# Nanobody variants against the regulatory protein SoxS

Target, bacterial SoxS: MSHQDIIQTLIEWIDEHIDQPLNIDVVAKKSGYSKWYLQRMFRAVTHQTLGDYIRQRRLLLAAEALRTTQRPIFDIAMDLGYVSQQTFSRVFRREYDRTPSDYRHQISA

Starting nanobody, numbered sequentially along its chain: QLQLVESGGGLVQAGGSMRLSCAASRNVIIKSAGWHRQAPGKQRELVAKIRFGRTDYADSVKGRFTISRDNTKNTVYLQMNSLKVEDTAVYYCAARFVGLPEEYWGQGTQVTVSS

A model of the two together, with the target as the first chain:
């Protein structure tokens, strides 16, 4: 089984569990590889770290929820596993260059 | 209580087209969704799945069926073209949602393709 096949199978699992507590220890245990070797394989196949992959996927779901629902931003953050709305807003702003509130309202420049 | 409601089934001639809809009963964030079918006397099989902009299809429907979703309506669609008699089945919608650990299923909608 190639590294591409292994990582693709792992990605499918990560995507199904994206809103749950995921860290390198949990994913490594699922994969059966050491944390270091898993990160090396993951970076080689995907060109990003496991942590970056999980963060980006969570933020994609967050952006979708912001566009398509009227759910409170606090609830969106909690549903996606963030410890606080402030942590979520900081991470979201770093990726999308605007706050979750600004993104939702599509504030024109 | 969250429910998935299928609609759009019925009778159609072979070679025809039909669109199935699956709507969530309240505002939720869809992680993944799919359509399954069960023909009389057969096991339920996955027909199409969508998540993170990726789609997968059973070989028997590739090129004929298209899964999509409208995020503003919390609705998943299955466009079925070039229908064959062997596509006759009860079609079930299934989905997983952010913050909810279980997979949810609709009650099914009958699709009958006549020759």
């Amino acid at each position: 089984m190639s590294h591409q096949d292994i990582i693709q199978t792992l990605i499918e699992w990560i995507d199904e569990h994206i809103d749950q507590p995921l860290n390198i220890d949990v994913v490594a245990k699922k994969s059966g590889y050491s944390k270091w070797y898993l990160q090396r394989m993951f970076r080689a196949v995907t060109h990003q770290t496991l942590g970056d992959y999980i963060r980006q996927r969570r933020l994609l779901l967050a952006a979708e929820a912001l566009r398509t629902t009227q759910r409170p931003i606090f609830d969106i953050a909690m549903d996606l596993g963030y410890v606080s709305q402030q942590t979520f807003s900081r991470v979201f702003r770093r990726e999308y260059d605007r706050t979750p509130s600004d993104y939702r309202h599509q504030i024109s420049a | 209580q969250l429910q998935l409601v299928e609609s759009g089934g019925g009778l159609v001639q072979a070679g025809g087209s039909m669109r199935l809809s699956c709507a969530a009963s309240r505002n939720v964030i869809i992680k993944s969704a799919g359509w399954h079918r069960q023909a009389p006397g057969k096991q339920r099989e996955l027909v199409a799945k969508i998540r993170f902009g990726r789609t997968d299809y059973a070989d028997s429907v590739k090129g004929r069926f298209t899964i999509s979703r409208d995020n503003t309506k919390n609705t998943v669609y299955l466009q079925m073209n070039s229908l064959k008699v062997e596509d006759t089945a009860v079609y079930y919608c299934a989905a997983r949602f952010v913050g909810l650990p279980e997979e949810y299923w609709g009650q099914g909608t009958q699709v009958t393709v006549s020759s």

All structures and binding outcomes here are computed predictions, not measurements.

## 1. Positions 52 and 98

With p.Phe52Tyr + p.Val98Ile in place, the binder was predicted to underperform the starting baseline. Its Phe52 had lain against target Asp15, Ile18, Arg57 and Leu61, and its Val98 against target Leu61, Asp79 and Leu80. Either enlargement may have crowded this partly nonpolar surface, but no reliable bound structure emerged.

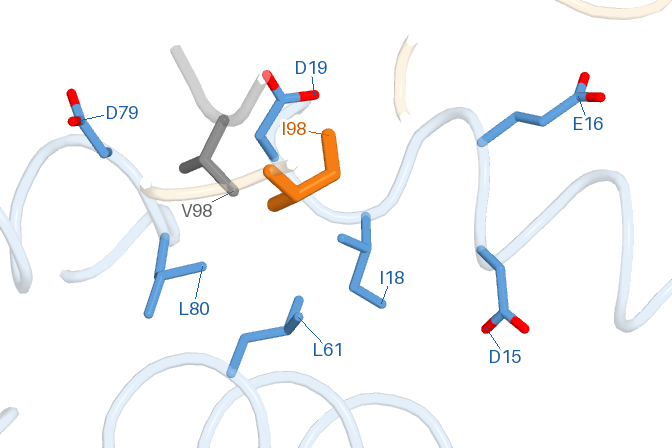
Binder p.Val98Ile near target Asp19, Leu61, Asp79 and Leu80, with the old side chain gray, the new orange and target residues blue. These views use one predicted model apiece and draw its polar contacts as dashes; the description keeps to bonds found in a majority of the models.

## 2. Position 99

For p.Gly99Glu, predicted binding moved downward. In the binder's CDR3, the Gly99 backbone had hydrogen-bonded to target Asp19. The variant's placement was uncertain, but glutamate plausibly repelled that aspartate or restricted the loop.

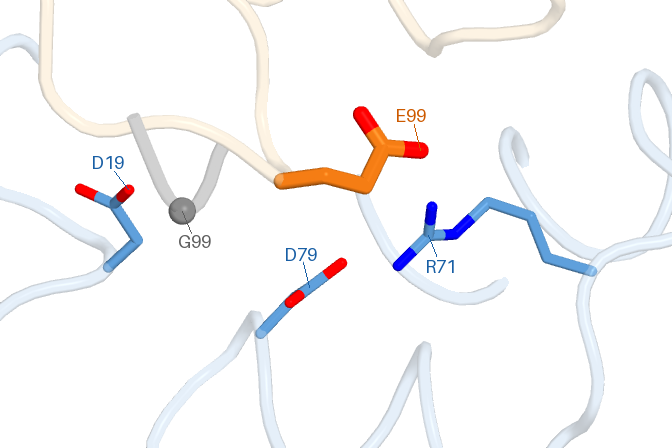
Binder p.Gly99Glu, overlaid on the baseline pose, with target Asp19, Arg71 and Asp79.

## 3. Position 49

Following p.Lys49His, the modelled complex was less stable, and its geometry was unsettled. Binder Lys49 had formed a salt bridge with target Glu16. Histidine, shorter and mostly neutral, probably could not sustain it.

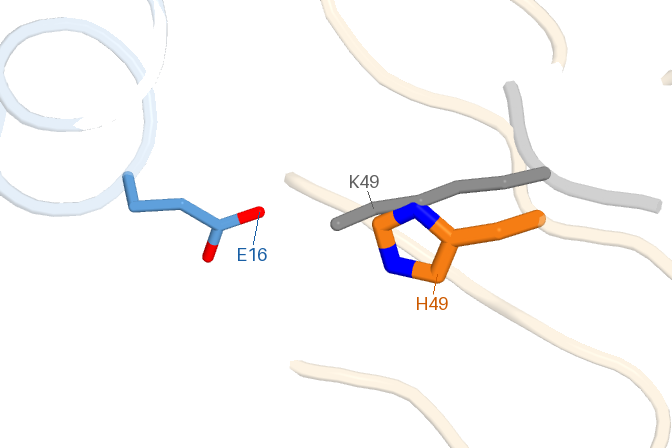
Binder p.Lys49His with target Glu16.

## 4. Positions 54 and 98

The predicted outcome of p.Arg54Lys + p.Val98Ile was a loss of affinity. Binder Arg54 had bridged target Glu12 and Asp15, despite lying near target Arg57. Lysine may have spanned those acids less well, or Ile98 may have crowded target Leu61. No dependable structure distinguished these possibilities.

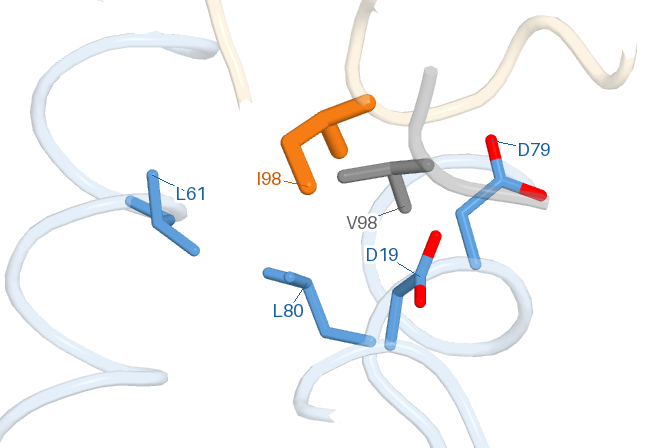
Binder p.Val98Ile with target Asp19, Leu61, Asp79 and Leu80.

## 5. Position 52

Assessed with p.Phe52Pro, the binder fell below the baseline in prediction and could not be placed with confidence. Proline removed the ring that had covered target Ile18 and Leu61, and may also have distorted the CDR2 backbone.

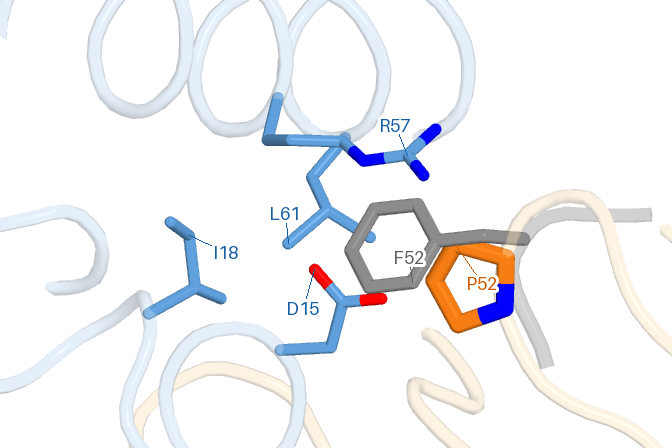
Binder p.Phe52Pro, overlaid on the baseline pose, with target Asp15, Ile18, Arg57 and Leu61.

## 6. Position 31

Once p.Lys31Asp was made, binding was expected to be poorer. Binder Lys31 had paired with target Asp19, touched Ile18 and hydrogen-bonded to the Glu16 backbone. Although the new arrangement was unclear, reversing the charge presumably turned attraction into repulsion and removed a hydrogen-bond donor.

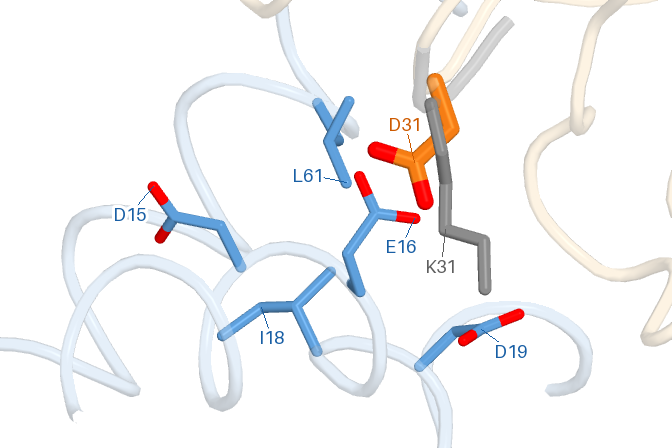
Binder p.Lys31Asp, overlaid on the baseline pose, with target Glu16, Ile18 and Asp19.

## 7. Positions 32 and 51

Carrying p.Ser32Ile + p.Arg51Gln, the binder was predicted to trail the baseline. Its Ser32 had only grazed target Glu16, while its Arg51 had paired with target Glu12. Without a trustworthy structure or separate tests, neither the added bulk nor the lost charge could be blamed.

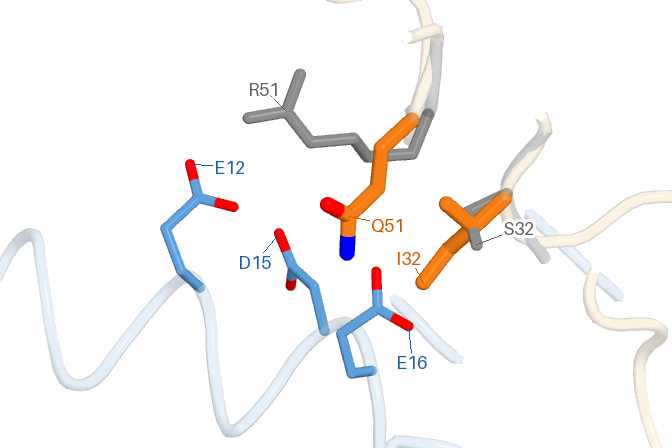
Binder p.Ser32Ile + p.Arg51Gln, overlaid on the baseline pose, with target Glu12, Asp15 and Glu16.

## 8. Positions 27 and 32

For p.Asn27Ser + p.Ser32Asn, predicted binding showed no clear shift. Binder Ser27 met target Thr69, where asparagine had lacked a steady partner, and position 32 still only brushed target Glu16. Binder Lys49 lost its bridge to Glu16, perhaps offsetting the new contact. The starting design remained the baseline.

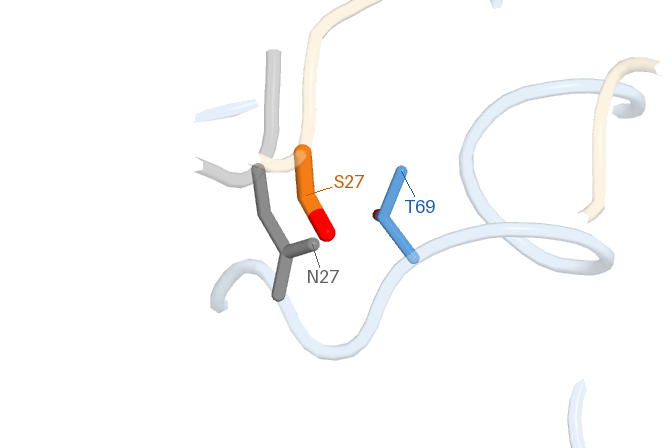
Binder p.Asn27Ser with target Thr69.

## 9. Position 51

Following p.Arg51Ile, the modelled complex was more stable, and this design became the baseline. Binder position 51 exchanged a salt bridge with target Glu12 for packing against target Asp15 and Glu16. Binder Arg54 also lost its Glu12 bridge. Acidic side chains have nonpolar stems, and covering these may have been worth more than ion pairs that compete with water.

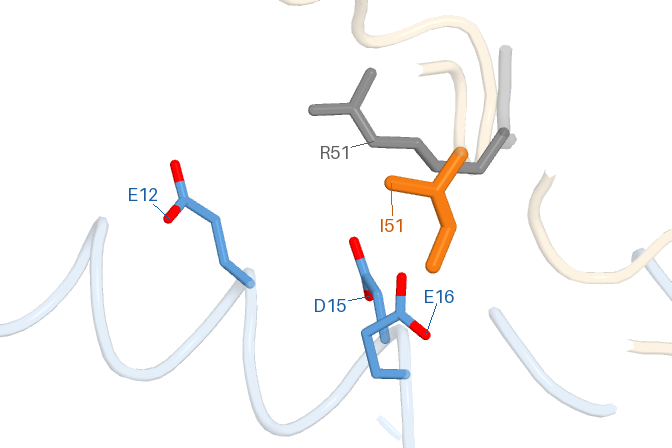
Binder p.Arg51Ile with target Glu12, Asp15 and Glu16.

## 10. Position 52

The predicted result of p.Phe52Leu was reduced affinity. Leucine kept the ring's partners and added a backbone hydrogen bond to target Arg57. Other contacts appeared too, but binder Ile51 lost touch with target Glu16. The smaller side chain may have fitted less snugly in this setting.

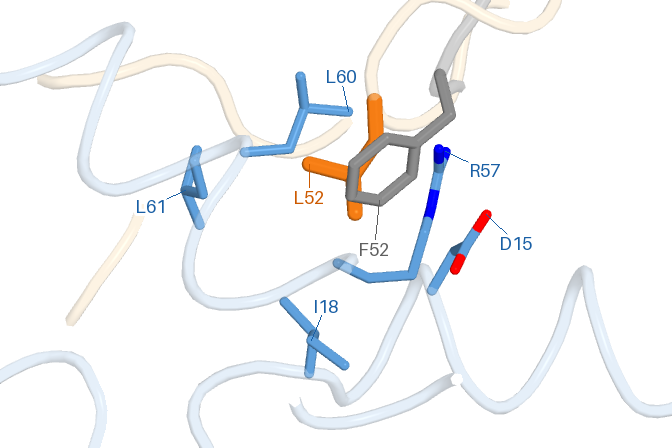
Binder p.Phe52Leu with target Asp15, Ile18, Arg57, Leu60 and Leu61.

## 11. Position 32

Assessed with p.Ser32Gln, the binder fell far below the baseline in prediction, with no credible bound arrangement. In the Ile51 baseline, binder Ser32 had hydrogen-bonded to target Glu16. Glutamine can also donate hydrogen bonds, but was probably too long for this one.

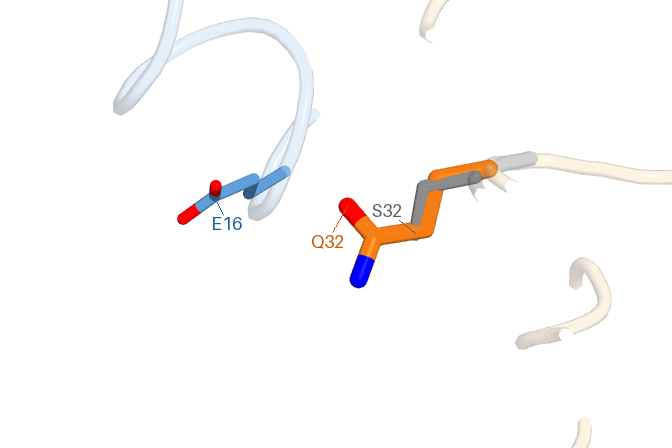
Binder p.Ser32Gln with target Glu16.

## 12. Positions 32 and 51

Once p.Ser32Lys + p.Ile51Arg was introduced, binding was expected to be far poorer. The binder gave up both the serine bonded to target Glu16 and the isoleucine favored in design 9, and its placement became uncertain. Extra positive charge near the target's acids evidently did not compensate.

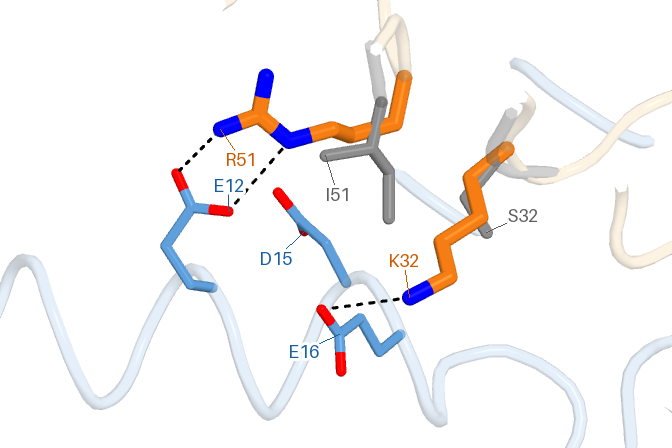
Binder p.Ser32Lys + p.Ile51Arg with target Glu12, Asp15 and Glu16.

## 13. Position 28

With p.Val28Phe in place, the binder was predicted to outbind the baseline. In CDR1, Val28 had made no lasting contact, whereas Phe28 rested against target Arg71. Aromatic rings associate well with arginine, which may have outweighed binder Thr72 parting from target Thr68. Phe28 joined Ile51 in the baseline.

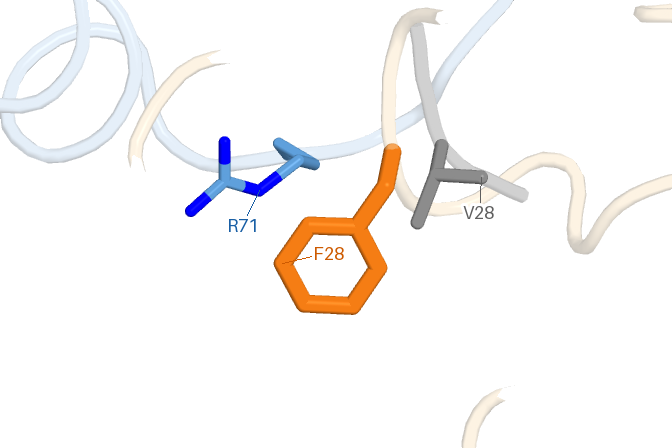
Binder p.Val28Phe with target Arg71.

## 14. Position 52

For p.Phe52Leu on this baseline, predicted binding moved sharply downward. Leucine again kept the same partners and bonded through its backbone to target Arg57. Binder Ile29, Arg54 and Val98 lost packing with target Glu64, Glu12 and Leu80 respectively, while binder Asn71 and Thr72 reached target Thr68. This suggested an unfavorable shift across the interface.

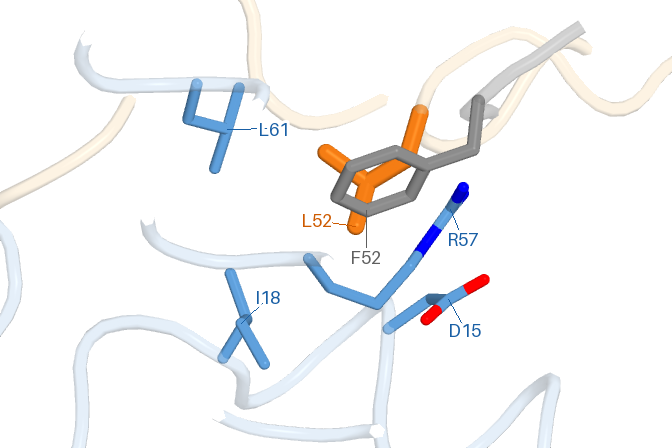
Binder p.Phe52Leu with target Asp15, Ile18, Arg57 and Leu61.

## 15. Positions 27 and 54

Following p.Asn27Gln + p.Arg54Met, the modelled complex was much less stable. Binder position 27 remained peripheral. Binder Arg54 had touched target Glu12 and paired with Asp15, whereas methionine merely skimmed target Gln8 and Arg57. Losing that ion pair was a plausible cause, despite a new one between binder Lys49 and target Glu12, but neither change was tested alone.

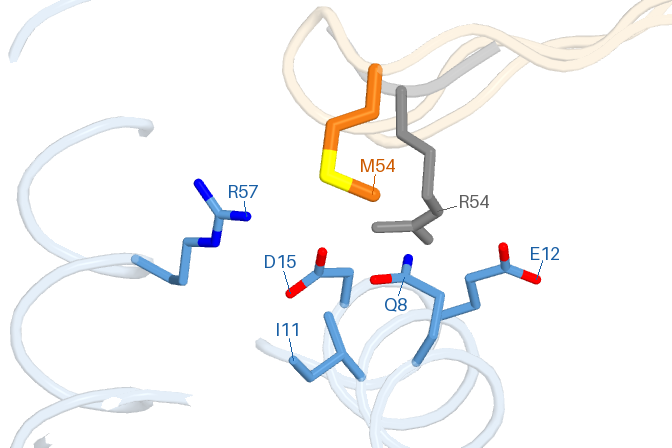
Binder p.Arg54Met with target Gln8, Glu12, Asp15 and Arg57.

## 16. Positions 52 and 97

The predicted outcome of p.Phe52Leu + p.Phe97Arg was a gain of affinity, and both changes were kept. Binder Leu52 traded target Ile18 for Leu60 and made its backbone bond to target Arg57. Binder Arg26 gained a backbone pairing with target Gln70, and binder Ile29 moved from target Glu64 and Thr69 to Arg71.

Only Arg97 separated this design from design 14, so it made the difference when Leu52 was present. Its own contacts did not explain why: Phe97 had scarcely met target Asp19, and Arg97 lay near the like-charged target Arg71. An indirect repositioning of CDR1 was possible.

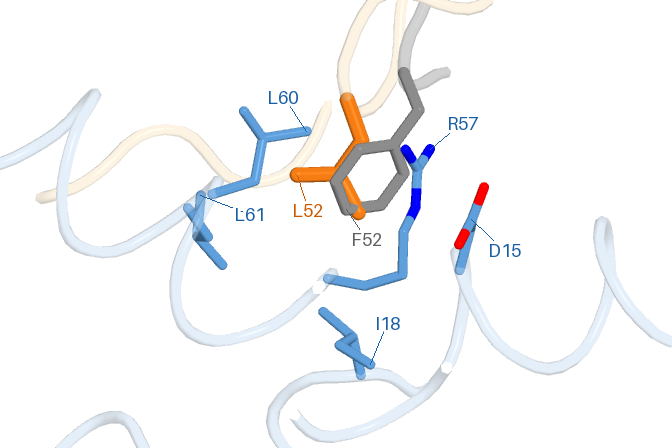
Binder p.Phe52Leu with target Asp15, Ile18, Arg57, Leu60 and Leu61.

## What the predictions favored

Design 16 was the best overall. It carried p.Val28Phe + p.Arg51Ile + p.Phe52Leu + p.Phe97Arg and was predicted to bind far better than the start, through a confidently modelled interface.

Its sequence: QLQLVESGGGLVQAGGSMRLSCAASRNFIIKSAGWHRQAPGKQRELVAKIILGRTDYADSVKGRFTISRDNTKNTVYLQMNSLKVEDTAVYYCAARRVGLPEEYWGQGTQVTVSS

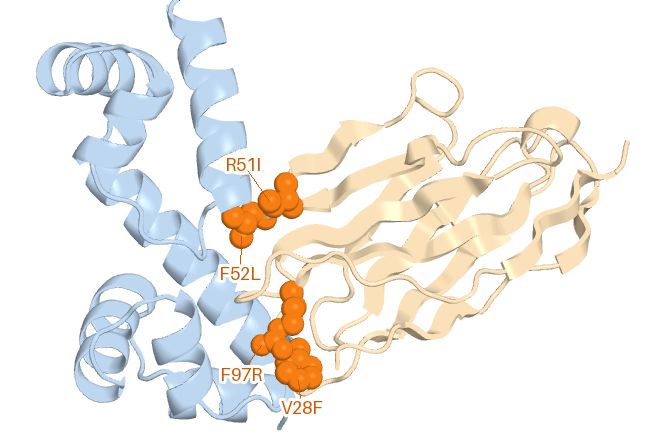
The whole final complex, with the target pale blue, the binder pale orange and side chains differing from the start as orange spheres.

Against the target's acidic stretch, the predictions favored precisely placed positive charges: binder Lys31, Lys49 and Arg54, facing target Asp19, Glu16 and Asp15 respectively. At binder position 51, however, nonpolar isoleucine surpassed arginine.

Around target Leu61, the favored design placed hydrophobic side chains at binder positions 29, 52 and 98. Phenylalanine suited position 52, and leucine succeeded only alongside binder Arg97. An aromatic ring at binder position 28 also helped, although its contact with target Arg71 was not evident in the final model.

The predictions argued against acids at binder positions 31 and 99, histidine at 49, proline at 52 and long side chains in place of Ser32. Replacing binder Arg54 or enlarging Val98 also looked unfavorable, though only paired changes tested them.